A nanobody against the sensor protein SpaK

The surface this nanobody covers is a stretch of β-strand and its neighboring loops, where aromatic side chains lie among acidic ones. It belongs to the subtilin biosynthesis sensor protein SpaK from unclassified Lachnospiraceae, and the sequence used may be a single domain. All structures and binding effects described here are computed, and none is measured.

Target: MTYTTNNELEHFAFDEAVVDNIRRSFGGDAVHVILDNVRILPENSCNRDIRTMRTNGLDLQLLDAKIENIVEEGYQLYDADFKPYKRVEDRDLPPEEIDDMLVKLRGWQLDNITQEGQLITVHLRGDDHTFRVEIEVKGGSTQSWERFMTLD

Starting nanobody: QVQLQESGGGLVQAGGSLRLSCAVSGSIFRLSILGWYRQAPGKQREFVASILNNGITKYRDSVKGRFTISRDNAKNTVYLQMNSLKPEDTAVYYCNAKPVIVFRDGSPEDYWGQGTQVTVSS

This is the structural model for those sequences.
């Protein structure tokens, strides 16, 4: 059975979710963010439990959407006495590197998905680095998944 | 919740050996200088050993040649091999992580384990 919600992004929790894939649709008019270990909040319109549940294989479909940018995030370096000594700044990836980077980001953990107007940002954390994927979304979103699982 | 967890302490005779282990959460482990400190009753906590991500180690002078710090990056675990133990090594041993690579708006601060007792009898 497939569960589907529309425009309910805030009725999920994405921290600790894992990226299976971020891809464009065949026609190029949508972006799919496929995630494992997504929590489904009690406020979700399909969640009939009084508690948070979870799922794997959540398809977050972003409609009338395109990937605008991937940012390799900067960081602050400290010495052993916790005195800052160097800052590494953010770097926008060249457009020709975006597709390869989407493949490399598979298996990375999410810190969150945020939205400011039409910009949806997927915040990703790997072993020793962070990236964000910035997606312009004009047509809203759907969320679809196959089953509810308990938190364990 | 628990970010660092020590194990391997106990009672040992002088001249003996113990190996301490500290399991560290993966994000803390990879971004930190890892180390061991100890505190005997009535004394201040003191540095014992540290290891950087690149494998460079440092030791308190009184333990050089007897103690070895190492790390297993696959298991997110730091070890302290303690050989030729002396009664003055008796203390609670604490695992420590000092995050030195900080992403976004985080603040660096030490993480500490709960400690494991090492007692060296004469």
């Amino acid at each position: 059975m497939t569960y589907t919600t529309n425009n309910e992004l805030e009725h999920f929790a994405f921290d600790e979710a894992v990226v299976d894939n971020i891809r464009r649709s065949f026609g190029g008019d949508a972006v799919h963010v496929i995630l494992d270990n997504v929590r489904i909040l009690p406020e979700n319109s399909c969640n009939r439990d009084i508690r948070t549940m979870r799922t794997n294989g959540l398809d977050l479909q972003l409609l009338d959407a395109k990937i605008e940018n991937i940012v390799e995030e900067g960081y602050q370096l400290y010495d052993a006495d916790f005195k800052p000594y160097k800052r590494v700044e953010d770097r926008d990836l060249p457009p020709e590197e975006i597709d390869d980077m989407l493949v490399k980001l598979r298996g990375w953990q999410l810190d969150n998905i945020t939205q400011e107007g039409q910009l949806i940002t997927v915040h990703l954390r790997g072993d020793d680095h962070t990236f964000r994927v910035e997606i312009e979304v004009k047509g809203g979103s759907t969320q679809s998944w196959e089953r509810f699982m308990t938190l364990d | 919740q628990v970010q660092l967890q020590e194990s391997g302490g106990g009672l040992v005779q002088a001249g003996g050996s113990l190996r301490l282990s500290c399991a560290v959460s993966g994000s803390i482990f990879r971004l930190s200088i890892l180390g061991w400190y100890r505190q005997a009753p009535g004394k201040q906590r003191e540095f014992v050993a540290s290891i950087l991500n690149n494998g460079i180690t440092k030791y308190r002078d009184s333990v050089k040649g007897r103690f070895t710090i190492s790390r297993d990056n696959a298991k997110n675990t730091v070890y302290l091999q303690m050989n030729s133990l002396k009664p003055e090594d008796t203390a609670v041993y604490y695992c420590n992580a000092k995050p030195v690579i900080v992403f976004r708006d985080g603040s660096p601060e030490d993480y500490w384990g709960q400690g494991t007792q090492v007692t060296v009898s004469s």

Numbering runs sequentially along each chain and follows no antibody scheme. The binder's CDR3 lies along the target strand, with Val100 and Val102 making backbone hydrogen bonds to target Tyr78 and Gln76. In CDR1, Arg30, Leu31 and Ile33 touch target Asp127, Asp128 and Ala80, respectively. Each round makes replacements in the binder and compares the result with the baseline, the best design so far.

Round 1. Is Ile101→Lys/Phe103→Val, in CDR3, likely to gain or lose affinity?

Prediction: Likely to gain. Lys101 keeps isoleucine's packing against target Tyr75 and Leu77 and adds a hydrogen bond to the backbone of target Asp128, as suits a long hydrocarbon stem with a polar tip. Val103 retains only Thr130 of phenylalanine's target partners, giving up Tyr75, Asp128 and His129. The new bond may outweigh the lost packing, though this round cannot separate them. The pair becomes the baseline.

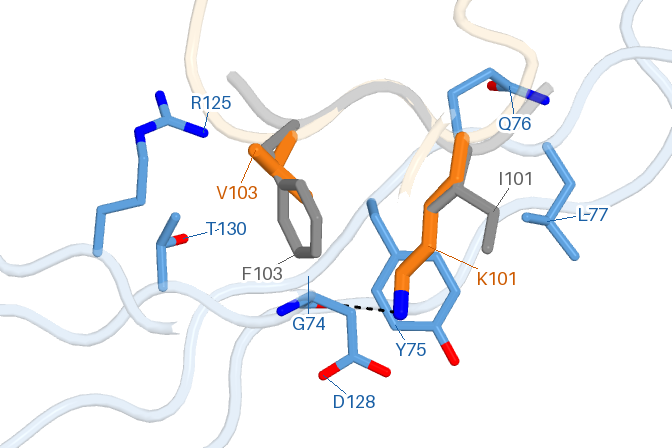
Ile101→Lys/Phe103→Val near target Tyr75, Leu77, Asp128 and Thr130, with old side chains gray, new ones orange and target residues blue. Only one of the repeated predictions is pictured each time, with dashes for its possible hydrogen bonds; the text goes by what most predictions agree on, which may be fewer bonds.

Round 2. What is the binding verdict on Lys101→His/Pro108→Trp?

Prediction: Unfavorable, with much weaker binding and no reliable placement on the target. Histidine may be too short to reproduce lysine's hydrogen bond. Tryptophan brings a bulky ring system to where the compact CDR3 proline rests on target Tyr78 and Phe82. Either could be responsible, and the baseline stays.

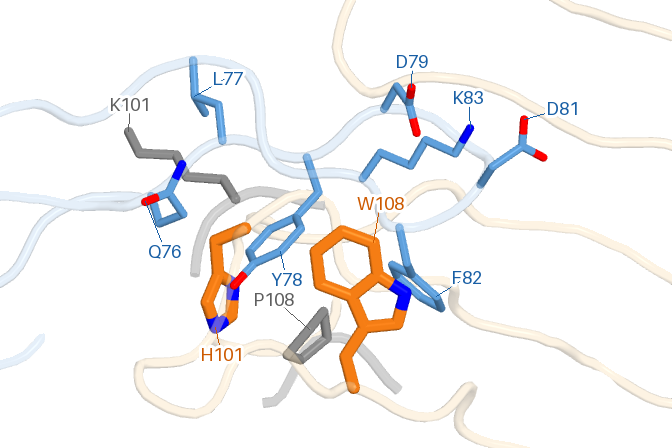
Lys101→His/Pro108→Trp, laid onto the baseline pose, near target Leu77, Tyr78 and Phe82.

Round 3. Does Val100→Phe help or harm binding?

Prediction: It harms greatly, and the model cannot position the variant with confidence. Valine packs against target Tyr78 while their backbones hydrogen-bond. A small, β-branched side chain suits this strand pairing, which a phenyl ring may crowd. Valine stays.

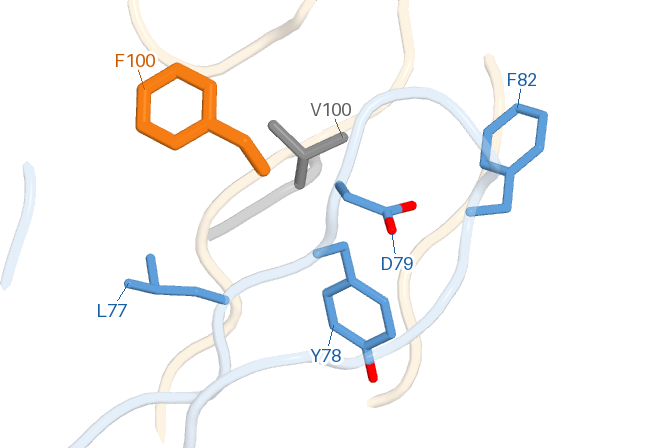
Val100→Phe beside target Leu77, Tyr78 and Phe82.

Round 4. Is Arg104→Pro, in CDR3, likely to raise or lower affinity?

Prediction: Likely to lower it sharply, leaving the binding geometry uncertain. Despite the like charge of target Arg125 nearby, the binder's arginine forms salt bridges with target Glu73 and Asp111. It also packs against the target's His123 and Thr130 and hydrogen-bonds to its backbone at Leu124 and Phe131. Proline has neither the charge nor the hydrogen-bond donors for this work, and it constrains the loop. Arginine is kept.

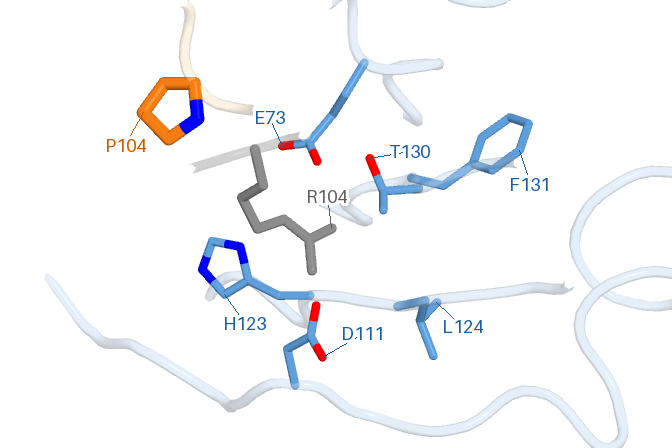
Arg104→Pro among target Glu73, Asp111, His123 and Thr130.

Round 5. What is the verdict on Lys98→Met, at the base of CDR3?

Prediction: Unfavorable, with far weaker binding and no dependable model of the complex. Lysine's only contact here is packing against target Phe82, which methionine might be expected to manage, so the contacts do not explain the loss. The positive charge may matter near this acidic surface. The baseline stands.

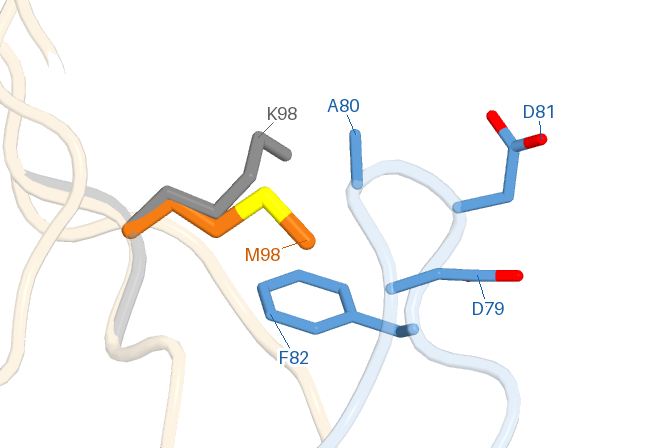
Lys98→Met, laid onto the baseline pose, near target Asp79, Ala80, Asp81 and Phe82.

Round 6. Does Arg104→His/Asp110→Met help or harm?

Prediction: It harms badly, and no convincing bound arrangement emerges. Histidine is shorter than arginine and mostly neutral, a poor match for target Glu73 and Asp111. Methionine removes a charge from the CDR3 position that leans on target Phe82. Round 4 makes the loss of arginine a plausible cause, but methionine may contribute. Both are dropped.

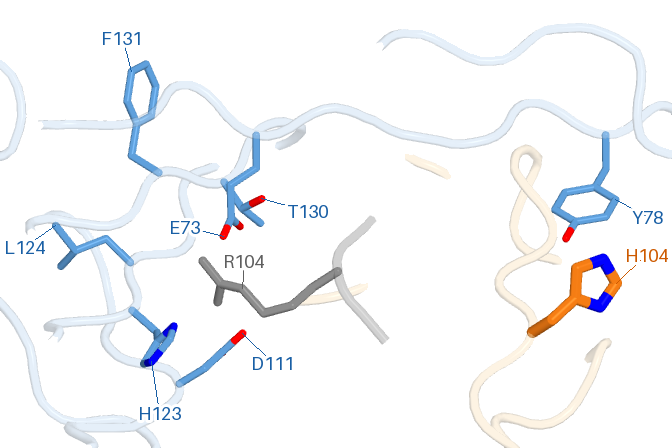
Arg104→His, laid onto the baseline pose, near target Glu73, Asp111 and Thr130.

Round 7. Is Pro99→Leu/Asp110→Glu, in CDR3, likely to gain or lose affinity?

Prediction: Likely to gain. Leu99 only grazes target Phe82, as proline did, and Glu110 packs against that ring as aspartate did. The new contact lies elsewhere, as binder Lys98 now hydrogen-bonds to the backbone of target Ala80. Releasing proline's constraint or lengthening the acid may let the loop settle differently, but neither can claim the credit alone. Both join the baseline.

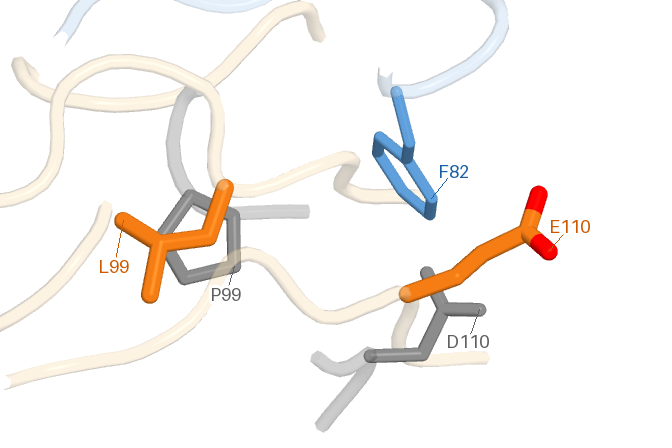
Pro99→Leu/Asp110→Glu beside target Phe82.

Round 8. What is the binding verdict on Lys101→Gly/Arg104→Phe?

Prediction: Unfavorable, with much weaker binding and no trustworthy pose. Glycine has no side chain to cover target Tyr75 and Leu77 or to reach the Asp128 backbone. Phenylalanine cannot take over arginine's salt bridges to target Glu73 and Asp111. Two positive charges go at once, so their shares of the loss are unknown. The baseline is unchanged.

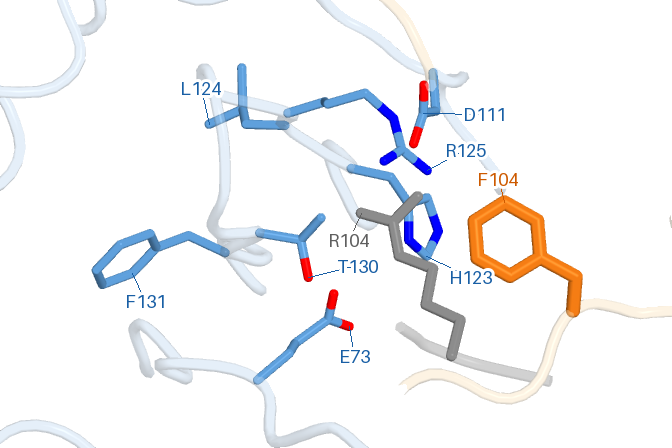
Arg104→Phe, laid onto the baseline pose, near target Glu73, Asp111 and Arg125.

Round 9. Does Val103→Phe help or harm binding?

Prediction: It helps. Valine touches only target Thr130, whereas the restored ring also reaches Tyr75, Asp128 and His129, apparently filling space that valine leaves open. Binder Arg30 gains packing against target Asp128 as well. This suggests that Lys101 drove the gain in round 1 despite the accompanying valine. Phe103 enters the baseline.

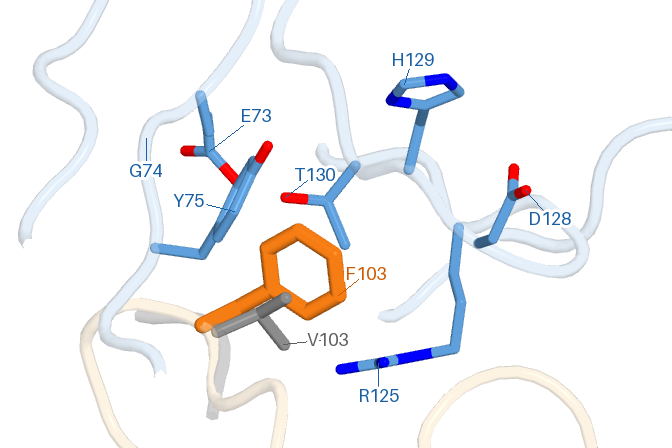
Val103→Phe among target Tyr75, Asp128, His129 and Thr130.

Round 10. Is Val100→Leu likely to raise or lower affinity?

Prediction: Likely to lower it. Leucine keeps the backbone pairing with target Tyr78 and the packing that valine now makes against Tyr78 and Phe82, but binder Lys98 loses its hydrogen bond to target Ala80. Taken with round 3, this suggests a tight site where extra bulk shifts the loop, leucine less severely than phenylalanine. Valine remains.

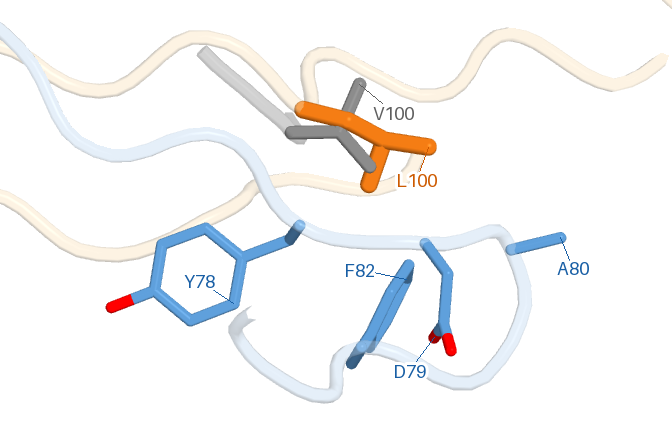
Val100→Leu beside target Tyr78, Ala80 and Phe82.

Round 11. What is the verdict on Phe103→Trp/Pro108→Asn?

Prediction: Unfavorable, with far weaker binding and a complex that cannot be modelled confidently. Tryptophan may be too large for phenylalanine's place between target Tyr75 and Thr130. Asparagine puts a flexible, polar residue where proline meets the rings of target Tyr78 and Phe82. Either could explain the loss, and neither is kept.

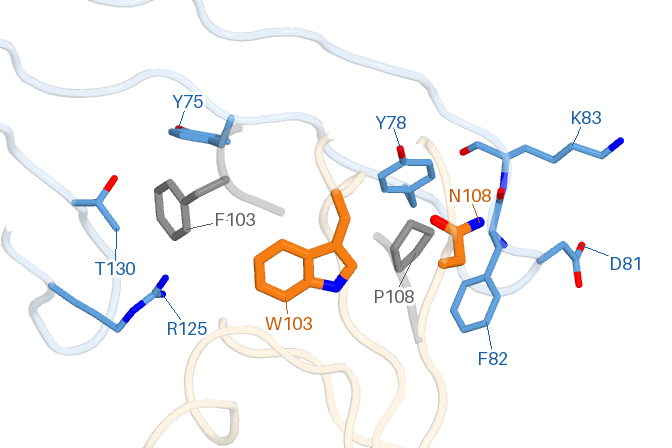
Phe103→Trp/Pro108→Asn, laid onto the baseline pose, near target Tyr75, Tyr78, Phe82 and Thr130.

Round 12. Does Glu110→Ser help or harm?

Prediction: Neither, really. Serine still packs against target Phe82, so a negative charge seems unnecessary here. Binder Lys98 trades its hydrogen bond to target Ala80 for simple packing at no evident cost, which cautions against explaining rounds 7 and 10 by that bond alone. The baseline keeps glutamate.

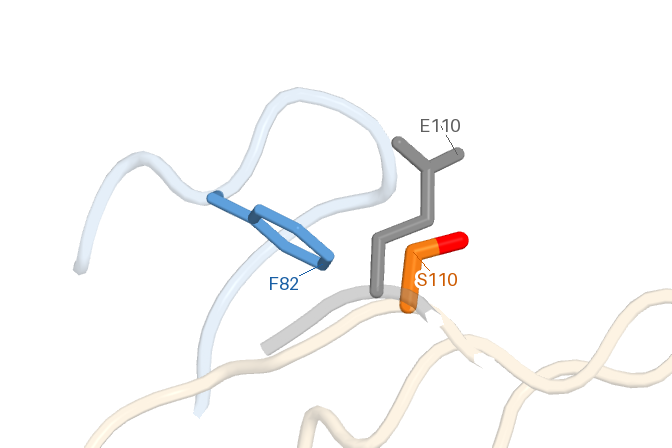
Glu110→Ser beside target Phe82.

Round 13. Is Lys98→Asn/Phe103→Pro likely to gain or lose affinity?

Prediction: Likely to lose a great deal. The shorter Asn98 still packs against target Phe82 but lacks lysine's hydrogen bond to Ala80. Pro103 merely brushes target Gly74, Tyr75 and Thr130, giving up the ring's broad contact, and may distort the neighboring strand pairing. Both probably cost something, and the pair is discarded.

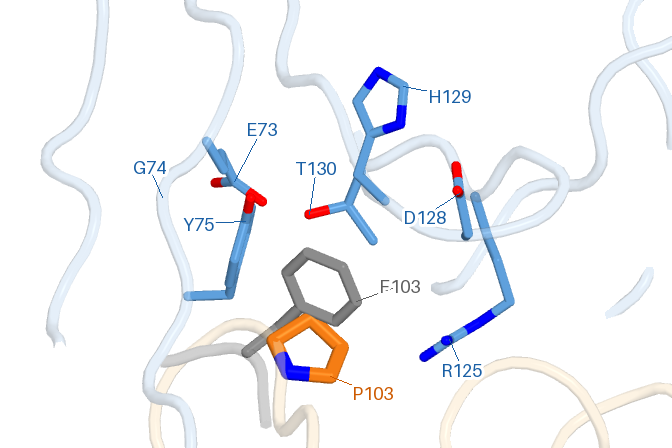
Phe103→Pro near target Gly74, Tyr75, His129 and Thr130.

Round 14. What is the binding verdict on Ile33→Tyr, in CDR1?

Prediction: Indifferent, with no real change. Tyrosine keeps isoleucine's contact with target Ala80 and extends to Asp79. There seems to be room for a ring at this edge of the interface, but the extra contact brings no clear benefit. Isoleucine stays.

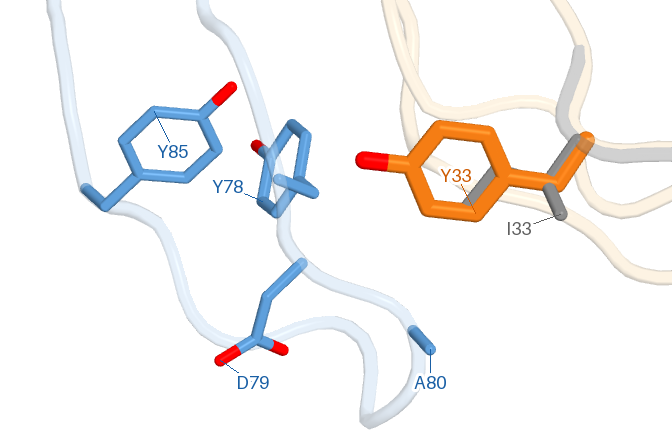
Ile33→Tyr near target Asp79, Ala80 and Tyr85.

Round 15. Does Phe103→Lys/Pro108→Ile help or harm binding?

Prediction: It harms severely, and the binder's position becomes uncertain. Lysine lacks the flat face that phenylalanine offers target Tyr75 and His129, and it brings a positive charge near target Arg125. Isoleucine is nonpolar but lacks the backbone constraint that may hold proline against target Tyr78 and Phe82. The effects cannot be separated, and the baseline holds.

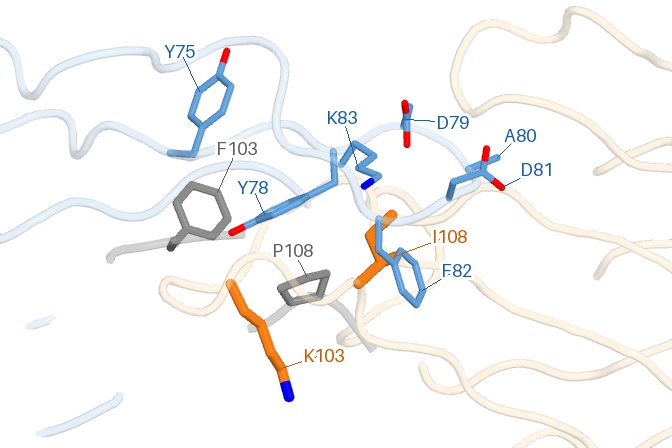
Phe103→Lys/Pro108→Ile, laid onto the baseline pose, near target Tyr75, Tyr78 and Phe82.

Round 16. Is Phe103→Arg/Glu109→Ile likely to raise or lower affinity?

Prediction: Likely to lower it steeply, with no credible pose. Arginine, like lysine, puts a charge where a neutral ring packs, and target Arg125 may repel it. Glu109 in CDR3 has only glancing contact with target Phe82, so position 103 is the likelier cause, though isoleucine could disturb the loop. Neither is adopted.

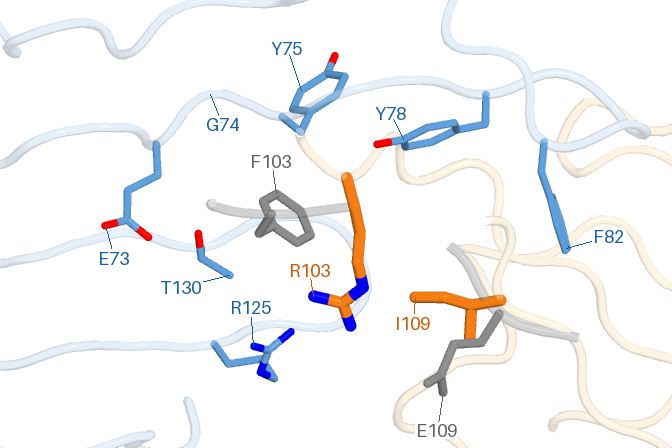
Phe103→Arg/Glu109→Ile, laid onto the baseline pose, near target Tyr75, Phe82, Arg125 and Thr130.

The best design overall is the baseline from round 9, which differs from the start by Pro99→Leu/Ile101→Lys/Asp110→Glu. It is predicted to bind far better than the starting nanobody, and its modelled interface is moderately confident.

Final nanobody: QVQLQESGGGLVQAGGSLRLSCAVSGSIFRLSILGWYRQAPGKQREFVASILNNGITKYRDSVKGRFTISRDNAKNTVYLQMNSLKPEDTAVYYCNAKLVKVFRDGSPEEYWGQGTQVTVSS

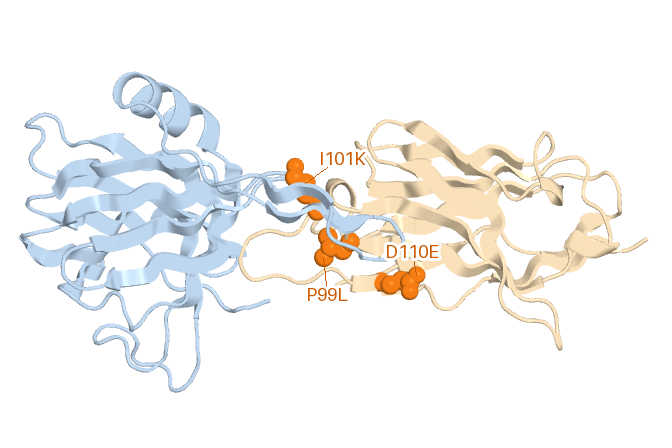
The final complex, with the target pale blue, the binder pale orange and side chains that differ from the start as orange spheres.

On this target, the predictions favor a CDR3 that pairs with the strand at Gln76 and Tyr78 through binder Val102 and a compact Val100. Binder position 101 does best with lysine, which covers target Tyr75 and Leu77 and reaches the Asp128 backbone. Position 103 favors a phenyl ring against target Tyr75, Asp128, His129 and Thr130. Position 104 favors arginine, whose salt bridge to target Glu73 persists in the final model although its other contacts vary.

Around target Phe82, the predictions favor keeping binder Lys98 and Pro108, though the proline is only ever replaced alongside another residue. Leu99 and Glu110 are supported as a pair, while serine at 110 and tyrosine at 33 are tolerated without gain. The models argue against enlarging Val100 or removing the positive side chains at 98, 101 and 104. They also disfavor shrinking Phe103 and, on the less direct evidence of paired replacements, making it bulkier or positively charged.